# Mutating an antibody Fv against a DUF1918 domain-containing protein

The target is a DUF1918 domain-containing protein: MEAVELKQTIQLAVGDTLVSATGSVYEITKLARVGRGIRVHYVTEAGHAGRFTAAPDAVTRVRRSGSLQAA

The starting Fv, with heavy (HC) and light (LC) chains each numbered sequentially: VH: QVQLQQSGPRLVRPSQTLSLTCAISGDSISLIFAAWSWIRQSPSRGLEWLGRTYYRSRWYNDYAVSVKSRITVNPDTSRNQFTLQLNSVTPEDTALYYCARIDLDFPSMIPSPIDYWGQGTLVTVSS VL: QSALTQPASVSGSPGQSITISCTGTSSDIGSSNYVNWYQQHPDKAPKVLLYEVSKRLSGVSSRFSGSKSGNTASLTISGLQAEDQADYHCSSYASDGSLVFGGGTKLTVL

Predicted complex (target, then binder):
């Protein structure tokens, strides 16, 4: 199981990697404010681009880079 | 260690509202891929999904057709819990009630294989 | 009435293989790979064994396998052990996003 941390959507940054509940990974390529939401653009490991809009306080799972596995 | 702890009364009179609470520890109710469900189990009907609430651009609800006119599932973000209200109960609503996190994965919207269930609350609807 | 049909009970002896069926329609099992199998021991909540027809969750023994053909999904348990004695439920997602279950199967290990 990958080391992950929880971030609200508003805390995401380009280059962060989102980790789904099933373990799929999505690298953030762009973030934009859209009304009361945040549009998150991403690319999958297979190279497919996509996007979604989420509330700023929605909580995402983000891969912890270089982190300790037992922390 | 995600844990779901249920609470609420175990005896409800016919025509009243069944109310149960599910407290979440170990994760936030606001997880974008989480879906927070109520499921009941009885000998005659087995497992029966009742409905769910989940947070995306806003809070959404989906309810089973069989209970849609009587059910409400509400999140409470400040207490990290969600509730079931089932109105106008009859003895046919007697069942073991579970809360569960049974996700619709995000952004893919693919059903997640990983779930978490509460311990169950046996609710009897009787005079 | 369960949306998916399972036998009420099955039995087997230690070391044998058994298969539990789960029959739905072309609108659920017949057209979708989102079929789960749950194991439920007495007085405990169900736990997922298999997802997407045949994929095992981490830590689930390879003795558990799944398949589907047409509108019927199957769970096979090989090398039966006493701890396999439990109720088994199948599930599928309907096109409207609702979750539907089978009626459950009681497995007895003799």
């Amino acid at each position: 199981m990958e080391a992950v941390e929880l971030k609200q959507t508003i805390q995401l940054a380009v280059g962060d990697t989102l980790v789904s509940a099933t373990g799929s990974v999505y690298e953030i390529t762009k973030l934009a404010r859209v009304g009361r939401g945040i549009r998150v653009h991403y690319v999958t490991e297979a190279g497919h681009a996509g996007r979604f809009t989420a509330a700023p306080d929605a909580v995402t799972r983000v891969r912890r880079s270089g982190s300790l596995q037992a922390a | 260690q995600v844990q779901l702890q249920q609470s609420g009364p175990r005896l409800v009179r016919p025509s009243q509202t069944l109310s149960l609470t599910c407290a979440i520890s170990g994760d936030s109710i606001s997880l974008i891929f989480a879906a927070w469900s109520w499921i009941r189990q009885s000998p005659s009907r087995g497992l029966e999904w009742l409905g769910r609430t989940y947070y995306r651009s806003r809070w959404y609800n989906d309810y089973a057709v069989s209970v849609k006119s009587r059910i409400t599932v509400n999140p409470d973000t400040s207490r990290n819990q969600f509730t079931l209200q089932l109105n106008s109960v009859t003895p046919e609503d007697t069942a073991l009630y579970y809360c569960a996190r049974i996700d619709l994965d995000f952004p893919s919207m693919i059903p997640s294989p990983i779930d978490y269930w509460g311990q169950g609350t046996l609710v009897t609807v009787s005079s | 009435q369960s949306a998916l049909t399972q036998p009420a009970s099955v039995s087997g002896s230690p070391g044998q293989s058994i298969t539990i069926s789960c029959t739905g329609t072309s609108s659920d099992i017949g057209s979708s790979n989102y079929v789960n199998w749950y194991q439920q021991h007495p007085d405990k909540a169900p736990k997922v064994l298999l997802y997407e027809v045949s994929k095992r969750l981490s830590g689930v023994s390879s003795r558990f396998s799944g398949s589907k053909s047409g509108n019927t999904a199957s769970l096979t348990i090989s090398g039966l052990q006493a701890e396999d004695q439990a109720d088994y439920h199948c599930s599928s997602y309907a096109s409207d996003g609702s979750l539907v279950f089978g009626g459950g199967t009681k497995l007895t290990v003799l």

All structures and outcomes here are computed, not measured in an experiment.

1. The first variant combines HC F33L, D105G and P107S with LC K55L. HC F33 touches target A21 and R61, HC D105 hydrogen-bonds to target S20, A21 and T22, and HC P107 rests against target Y26, Y42 and F52. LC K55 has no lasting contact. The changes hurt predicted binding. HC L33 shifts to target S20, HC G105 loses contact, and HC S107 only grazes target Y42. Losing both hydrogen bonds and aromatic packing is the likely cost.

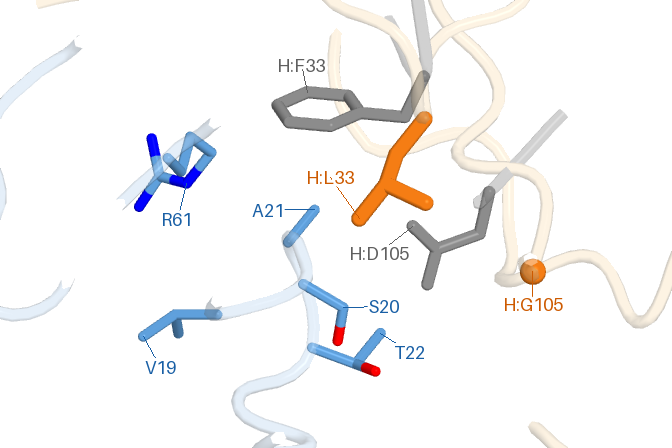
HC D105G and F33L near target S20, A21, T22 and R61, with old side chains gray, new ones orange and target residues blue. These views use one predicted model apiece and draw its polar contacts as dashes; a bond that most other predictions lack is treated as absent in the text.

2. Next come HC R56L, I110D and S112T. HC R56 makes a backbone hydrogen bond with target A55, HC S112 brushes target A21 and T22, and HC I110 has no stable contact. These make for a better predicted binder, which becomes the current lead. HC L56 keeps the backbone bond, while HC D110 and T112 sit clear. Nearby, HC I114 reaches target A21, HC D105 loses its hydrogen bonds, and HC R101 approaches the like-charged target R61. The contacts don't explain the gain.

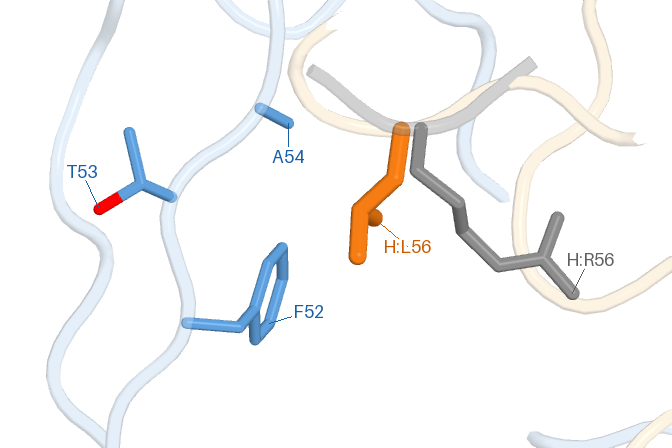
HC R56L beside target F52, T53 and A54.

3. This variant carries HC I32T, L56S, D105G and P107F. HC I32 lies against target F52 and T60, and the backbones of HC I32 and L56 bond to target V59 and A55, respectively. The other two touch little or nothing. Predicted binding goes down sharply, and no reliable complex emerges. Polar threonine may suit the target's F52 ring poorly, though any of the four could be responsible.

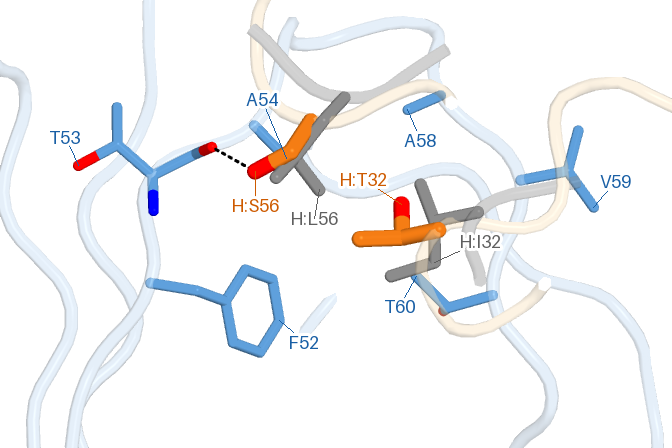
HC I32T and L56S with target F52, A54, V59 and T60.

4. HC S30L, L31Y, Y55K and F106L arrive together. HC S30 bonds to the backbone of target V59, HC L31 covers target V59 to R61, HC Y55 hydrogen-bonds to target D57, and HC F106 meets target Y26, Y42 and F52. In the model, the set appears to compromise binding severely, leaving the Fv's placement uncertain. Removing two well-packed aromatic rings is a plausible cause.

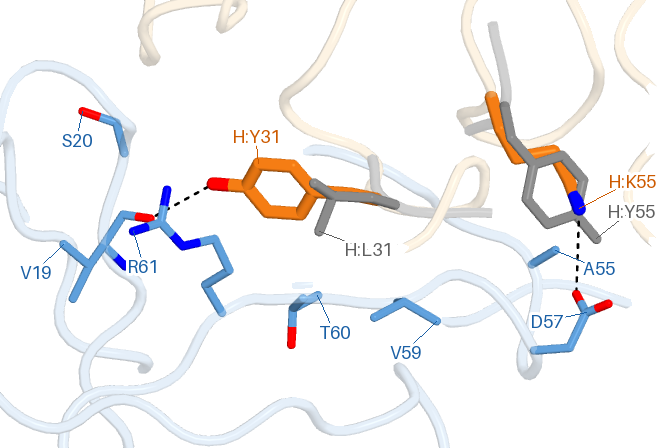
HC L31Y and Y55K with target A55, D57, V59 and R61.

5. HC L31W, F106L and P107F redistribute bulk. They replace a leucine on target V59 to R61, a phenylalanine among the target's aromatics, and a proline skimming target Y42. The changes badly hurt predicted binding. There is no dependable structure to inspect, but the two new rings may crowd their loops.

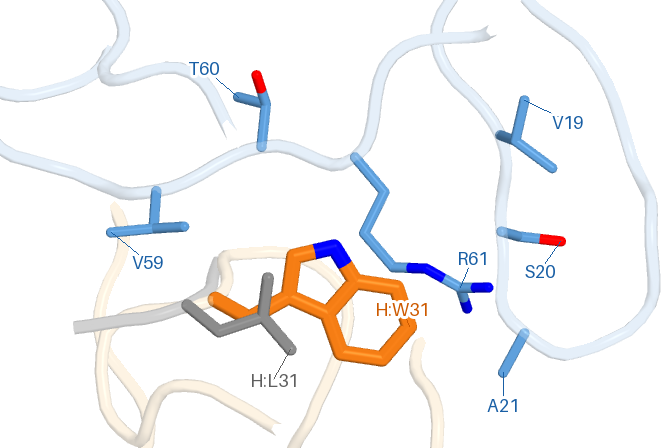
HC L31W amid target V19 to A21 and V59 to R61.

6. The mutations here are HC S30T, I32L and I114V. HC S30 and I32 both bond to the backbone of target V59, with the isoleucine also touching target F52 and T60, while HC I114 contacts target A21. The result is a better predicted binder and becomes the current lead. Those contacts all survive, and HC L32 adds target A54 and A58. Leucine branches farther from the backbone and may fill this largely nonpolar patch better, though its effect isn't isolated.

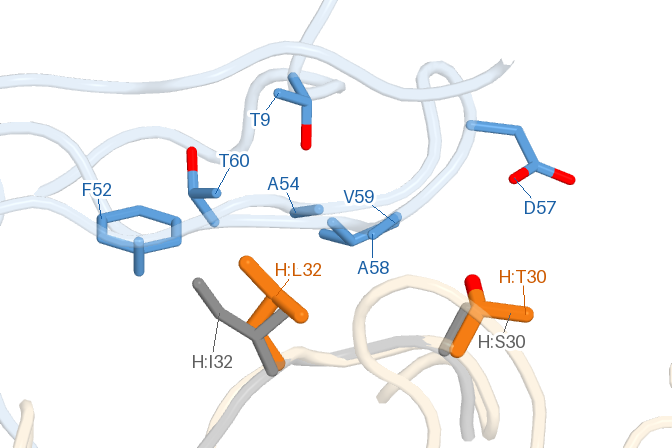
HC I32L and S30T with target F52, A54, A58, V59 and T60.

7. Now come HC L31V, S57A and D103Q. HC L31 touches target V59 and R61, HC S57 touches target T53, and HC D103 sits on target A21 while forming a salt bridge with target R61. Predicted binding falls steeply. HC V31 keeps both partners, HC A57 makes only glancing contacts, and HC V114 leaves target A21. HC Q103 gives up the salt bridge, but HC D27 forms one instead. The shorter valine at HC 31 may fit less snugly, though the contacts leave the cause open.

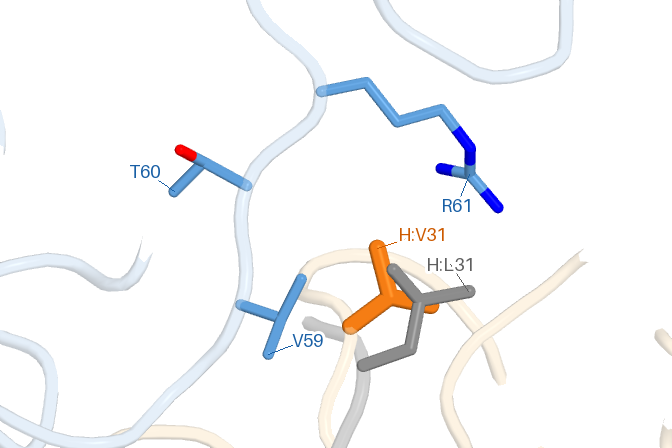
HC L31V beside target V59, T60 and R61.

8. This variant has HC S28R, F33I and P107N. The serine grazes target V59, the phenylalanine leans on target F52, and the proline brushes target Y42. The trio appears to weaken modelled binding greatly. HC R28 now lies against target V59 and HC N107 hydrogen-bonds to target Y42, but HC I33 loses touch with the target. The new contacts may not repay the loss of ring-to-ring packing.

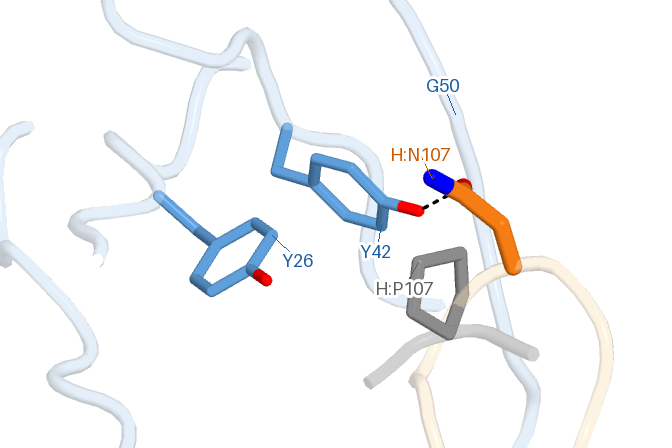
HC P107N with target Y26, Y42 and G50.

9. HC L31W, L32M and F33M change three neighbors in CDR-H1, which together cover target F52, A54 and A58 to R61. They hurt predicted binding severely, and no trustworthy arrangement is found. A bulky tryptophan and two flexible methionines may unsettle the stretch that pairs with the target's backbone.

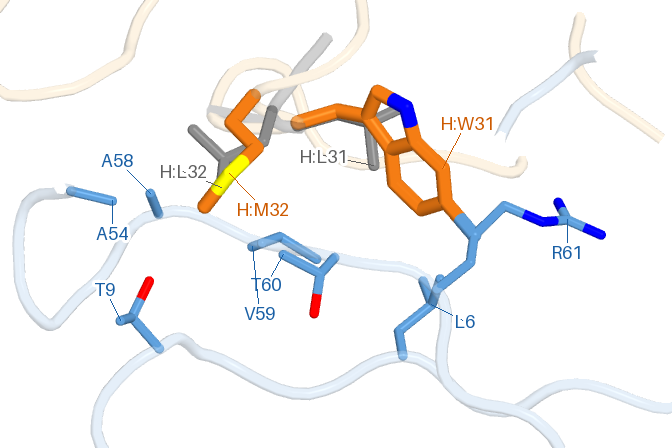
HC L32M and L31W near target A54 and A58 to R61.

10. Next are HC D27F, S57Y and T112V. The aspartate just reaches target L6, the serine contacts target T53, and the threonine contacts target T22. They make for a worse predicted binder. HC Y57 adds contact with target G37 and a hydrogen bond to the backbone of target R36. HC V112 keeps target T22, and HC F27 finds no partner. Meanwhile HC L32 loses target A54 and A58, suggesting that gains at the rim cost packing at the center.

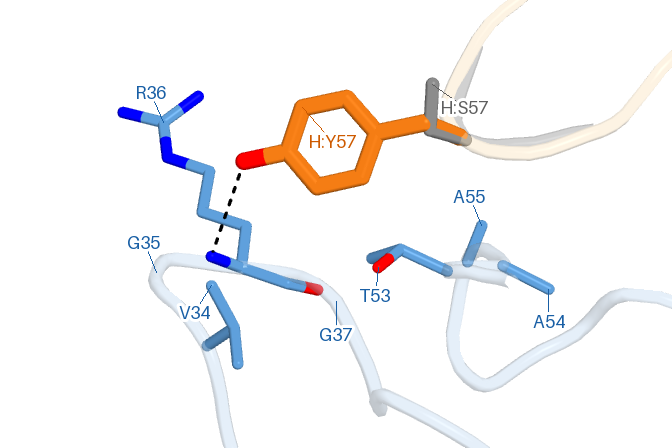
HC S57Y with target V34 to G37 and T53 to A55.

11. HC L31F, L56R and P107V follow. HC L31 rests on target V59 and R61, HC L56 bonds to the backbone of target A55, and HC P107 skims target Y42. Expected binding drops a long way, with no convincing docked structure. A ring at HC 31 may fit poorly, or restoring arginine at HC 56 may undo part of the gain from variant 2.

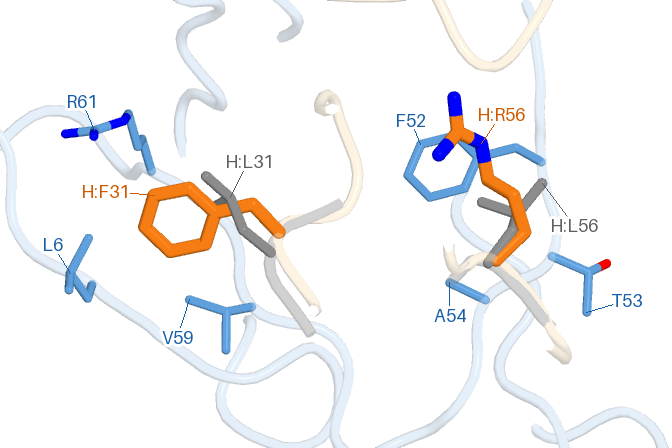
HC L31F and L56R with target F52 to A54, V59 and R61.

12. This variant brings HC T30D, L31M and L56S. HC T30 and L56 make backbone bonds to target V59 and A55, respectively, and HC L31 touches target V59 and R61. By the calculation, binding appears heavily compromised, and the new contacts can't be trusted. Backbone bonds need no particular side chain, but side chains may still shape the loops that present them.

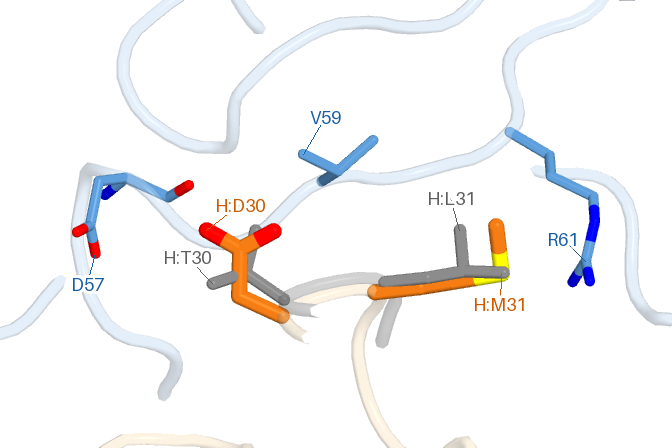
HC T30D and L31M, laid onto the earlier design's pose, near target D57, V59 and R61.

13. HC L31F and L56R now come with HC D105G. The two leucines contact target V59, R61 and A55 as before, and the aspartate grazes target Y26. The changes greatly hurt predicted binding. Yet HC F31 keeps its partners and adds target T60, and HC R56 retains the backbone bond. HC G105 touches nothing steadily, and HC V114 slips off target A21. Such small shifts don't explain so large a drop.

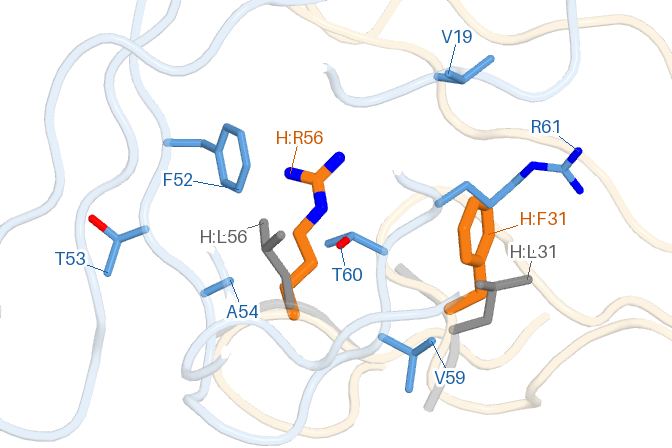
HC L31F and L56R with target F52 to A54 and V59 to R61.

14. HC D103Q, P107G and P113L join LC S32H. HC D103 touches target A21 and forms the salt bridge with target R61, the prolines brush target Y42 and T22, and LC S32 has no lasting contact. Together they make for a better predicted binder, now the current lead. HC Q103 keeps target A21 without the salt bridge, and the other three remain marginal or out of contact. HC F106 trades target Y42 and F52 for target L18 and S20, and HC L31 adds target T60. Removing two rigid prolines may let CDR-H3 settle differently.

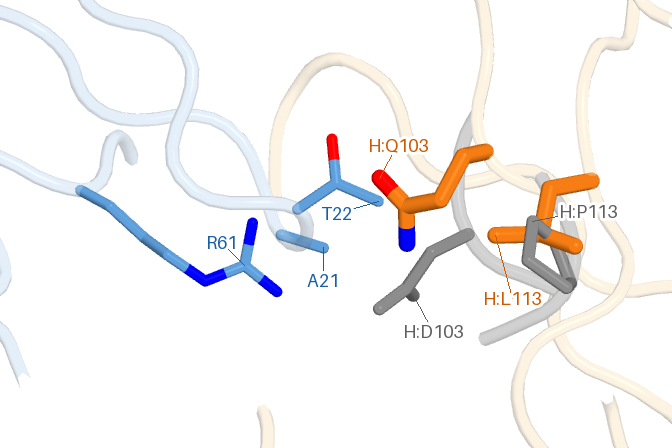
HC D103Q and P113L with target A21, T22 and R61.

15. Here HC S57N and Q103V accompany LC Y51V. HC S57 skims target T53 to A55, HC Q103 touches target A21, and the framework residue LC Y51 rests on target T22. Predicted binding goes down. HC N57 settles against target A54 and HC V103 keeps target A21, but LC V51 loses contact. Valine is probably too short to stand in for tyrosine, which may account for the decline.

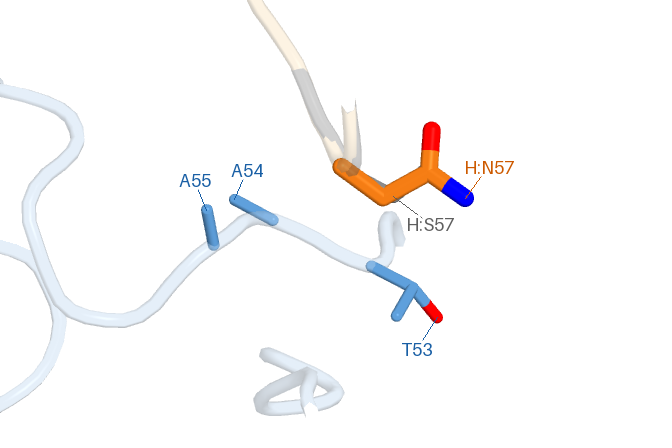
HC S57N beside target T53, A54 and A55.

16. This variant carries HC L56S, I102V, G107P and L113P. HC L56 bonds to the backbone of target A55, HC I102 has no stable contact, and HC G107 and L113 graze target Y42 and T22. The set appears to compromise computed binding badly. HC S56 keeps its bond, HC P107 meets target Y26 and Y42, and HC D105 and D27 gain polar contacts. However, HC L31 loses target T60 and LC Y51 loses target T22. A stiffer CDR-H3 or the missing leucine at HC 56 may outweigh the additions.

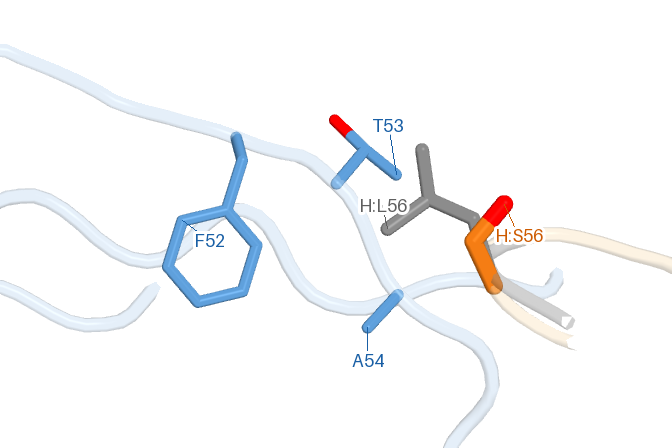
HC L56S beside target F52, T53 and A54.

The best design is variant 14, predicted to bind far better than the start. It carries HC S30T, I32L, R56L, D103Q, P107G, I110D, S112T, P113L and I114V, plus LC S32H.

Its sequence is: VH: QVQLQQSGPRLVRPSQTLSLTCAISGDSITLLFAAWSWIRQSPSRGLEWLGRTYYLSRWYNDYAVSVKSRITVNPDTSRNQFTLQLNSVTPEDTALYYCARIQLDFGSMDPTLVDYWGQGTLVTVSS VL: QSALTQPASVSGSPGQSITISCTGTSSDIGSHNYVNWYQQHPDKAPKVLLYEVSKRLSGVSSRFSGSKSGNTASLTISGLQAEDQADYHCSSYASDGSLVFGGGTKLTVL

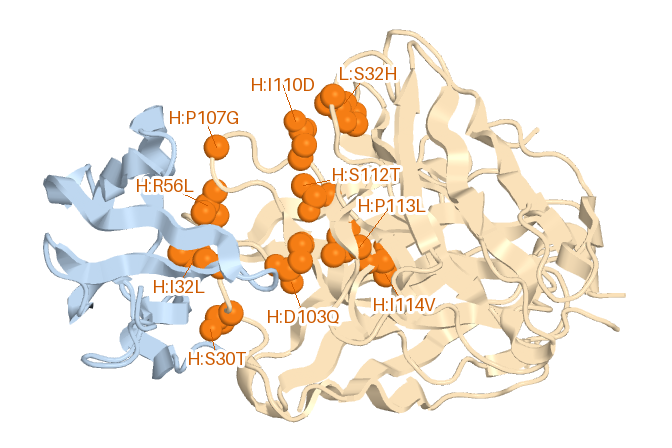
The final complex, with the target pale blue, the binder pale orange and side chains that differ from the start as orange spheres.

Against this target, the predictions favor backbone pairing surrounded by fitted hydrophobic side chains. HC T30 and L32 hydrogen-bond to the backbone of target V59, while HC L31, L32 and F33 cover target F52, A54 and A58 to R61. Leucine is favored at HC 31, 32 and 56, the last of which bonds to the backbone of target A55. Aromatic rings are favored at HC 33 for target F52, HC 55 for a tyrosine hydrogen bond to target D57, HC 106 for target L18, S20 and Y26, and LC 51 for target T22. The preferred CDR-H3 lacks prolines at HC 107 and 113 and manages without a salt bridge to target R61.

Because mutations always come in groups, the warnings are patterns rather than proof. Every variant replacing HC L31 or L56 is predicted to bind far worse, and those replacing HC F33, S57, D105 or F106 also lose ground. The predictions argue against giving up central packing for extra polar contacts at the edges.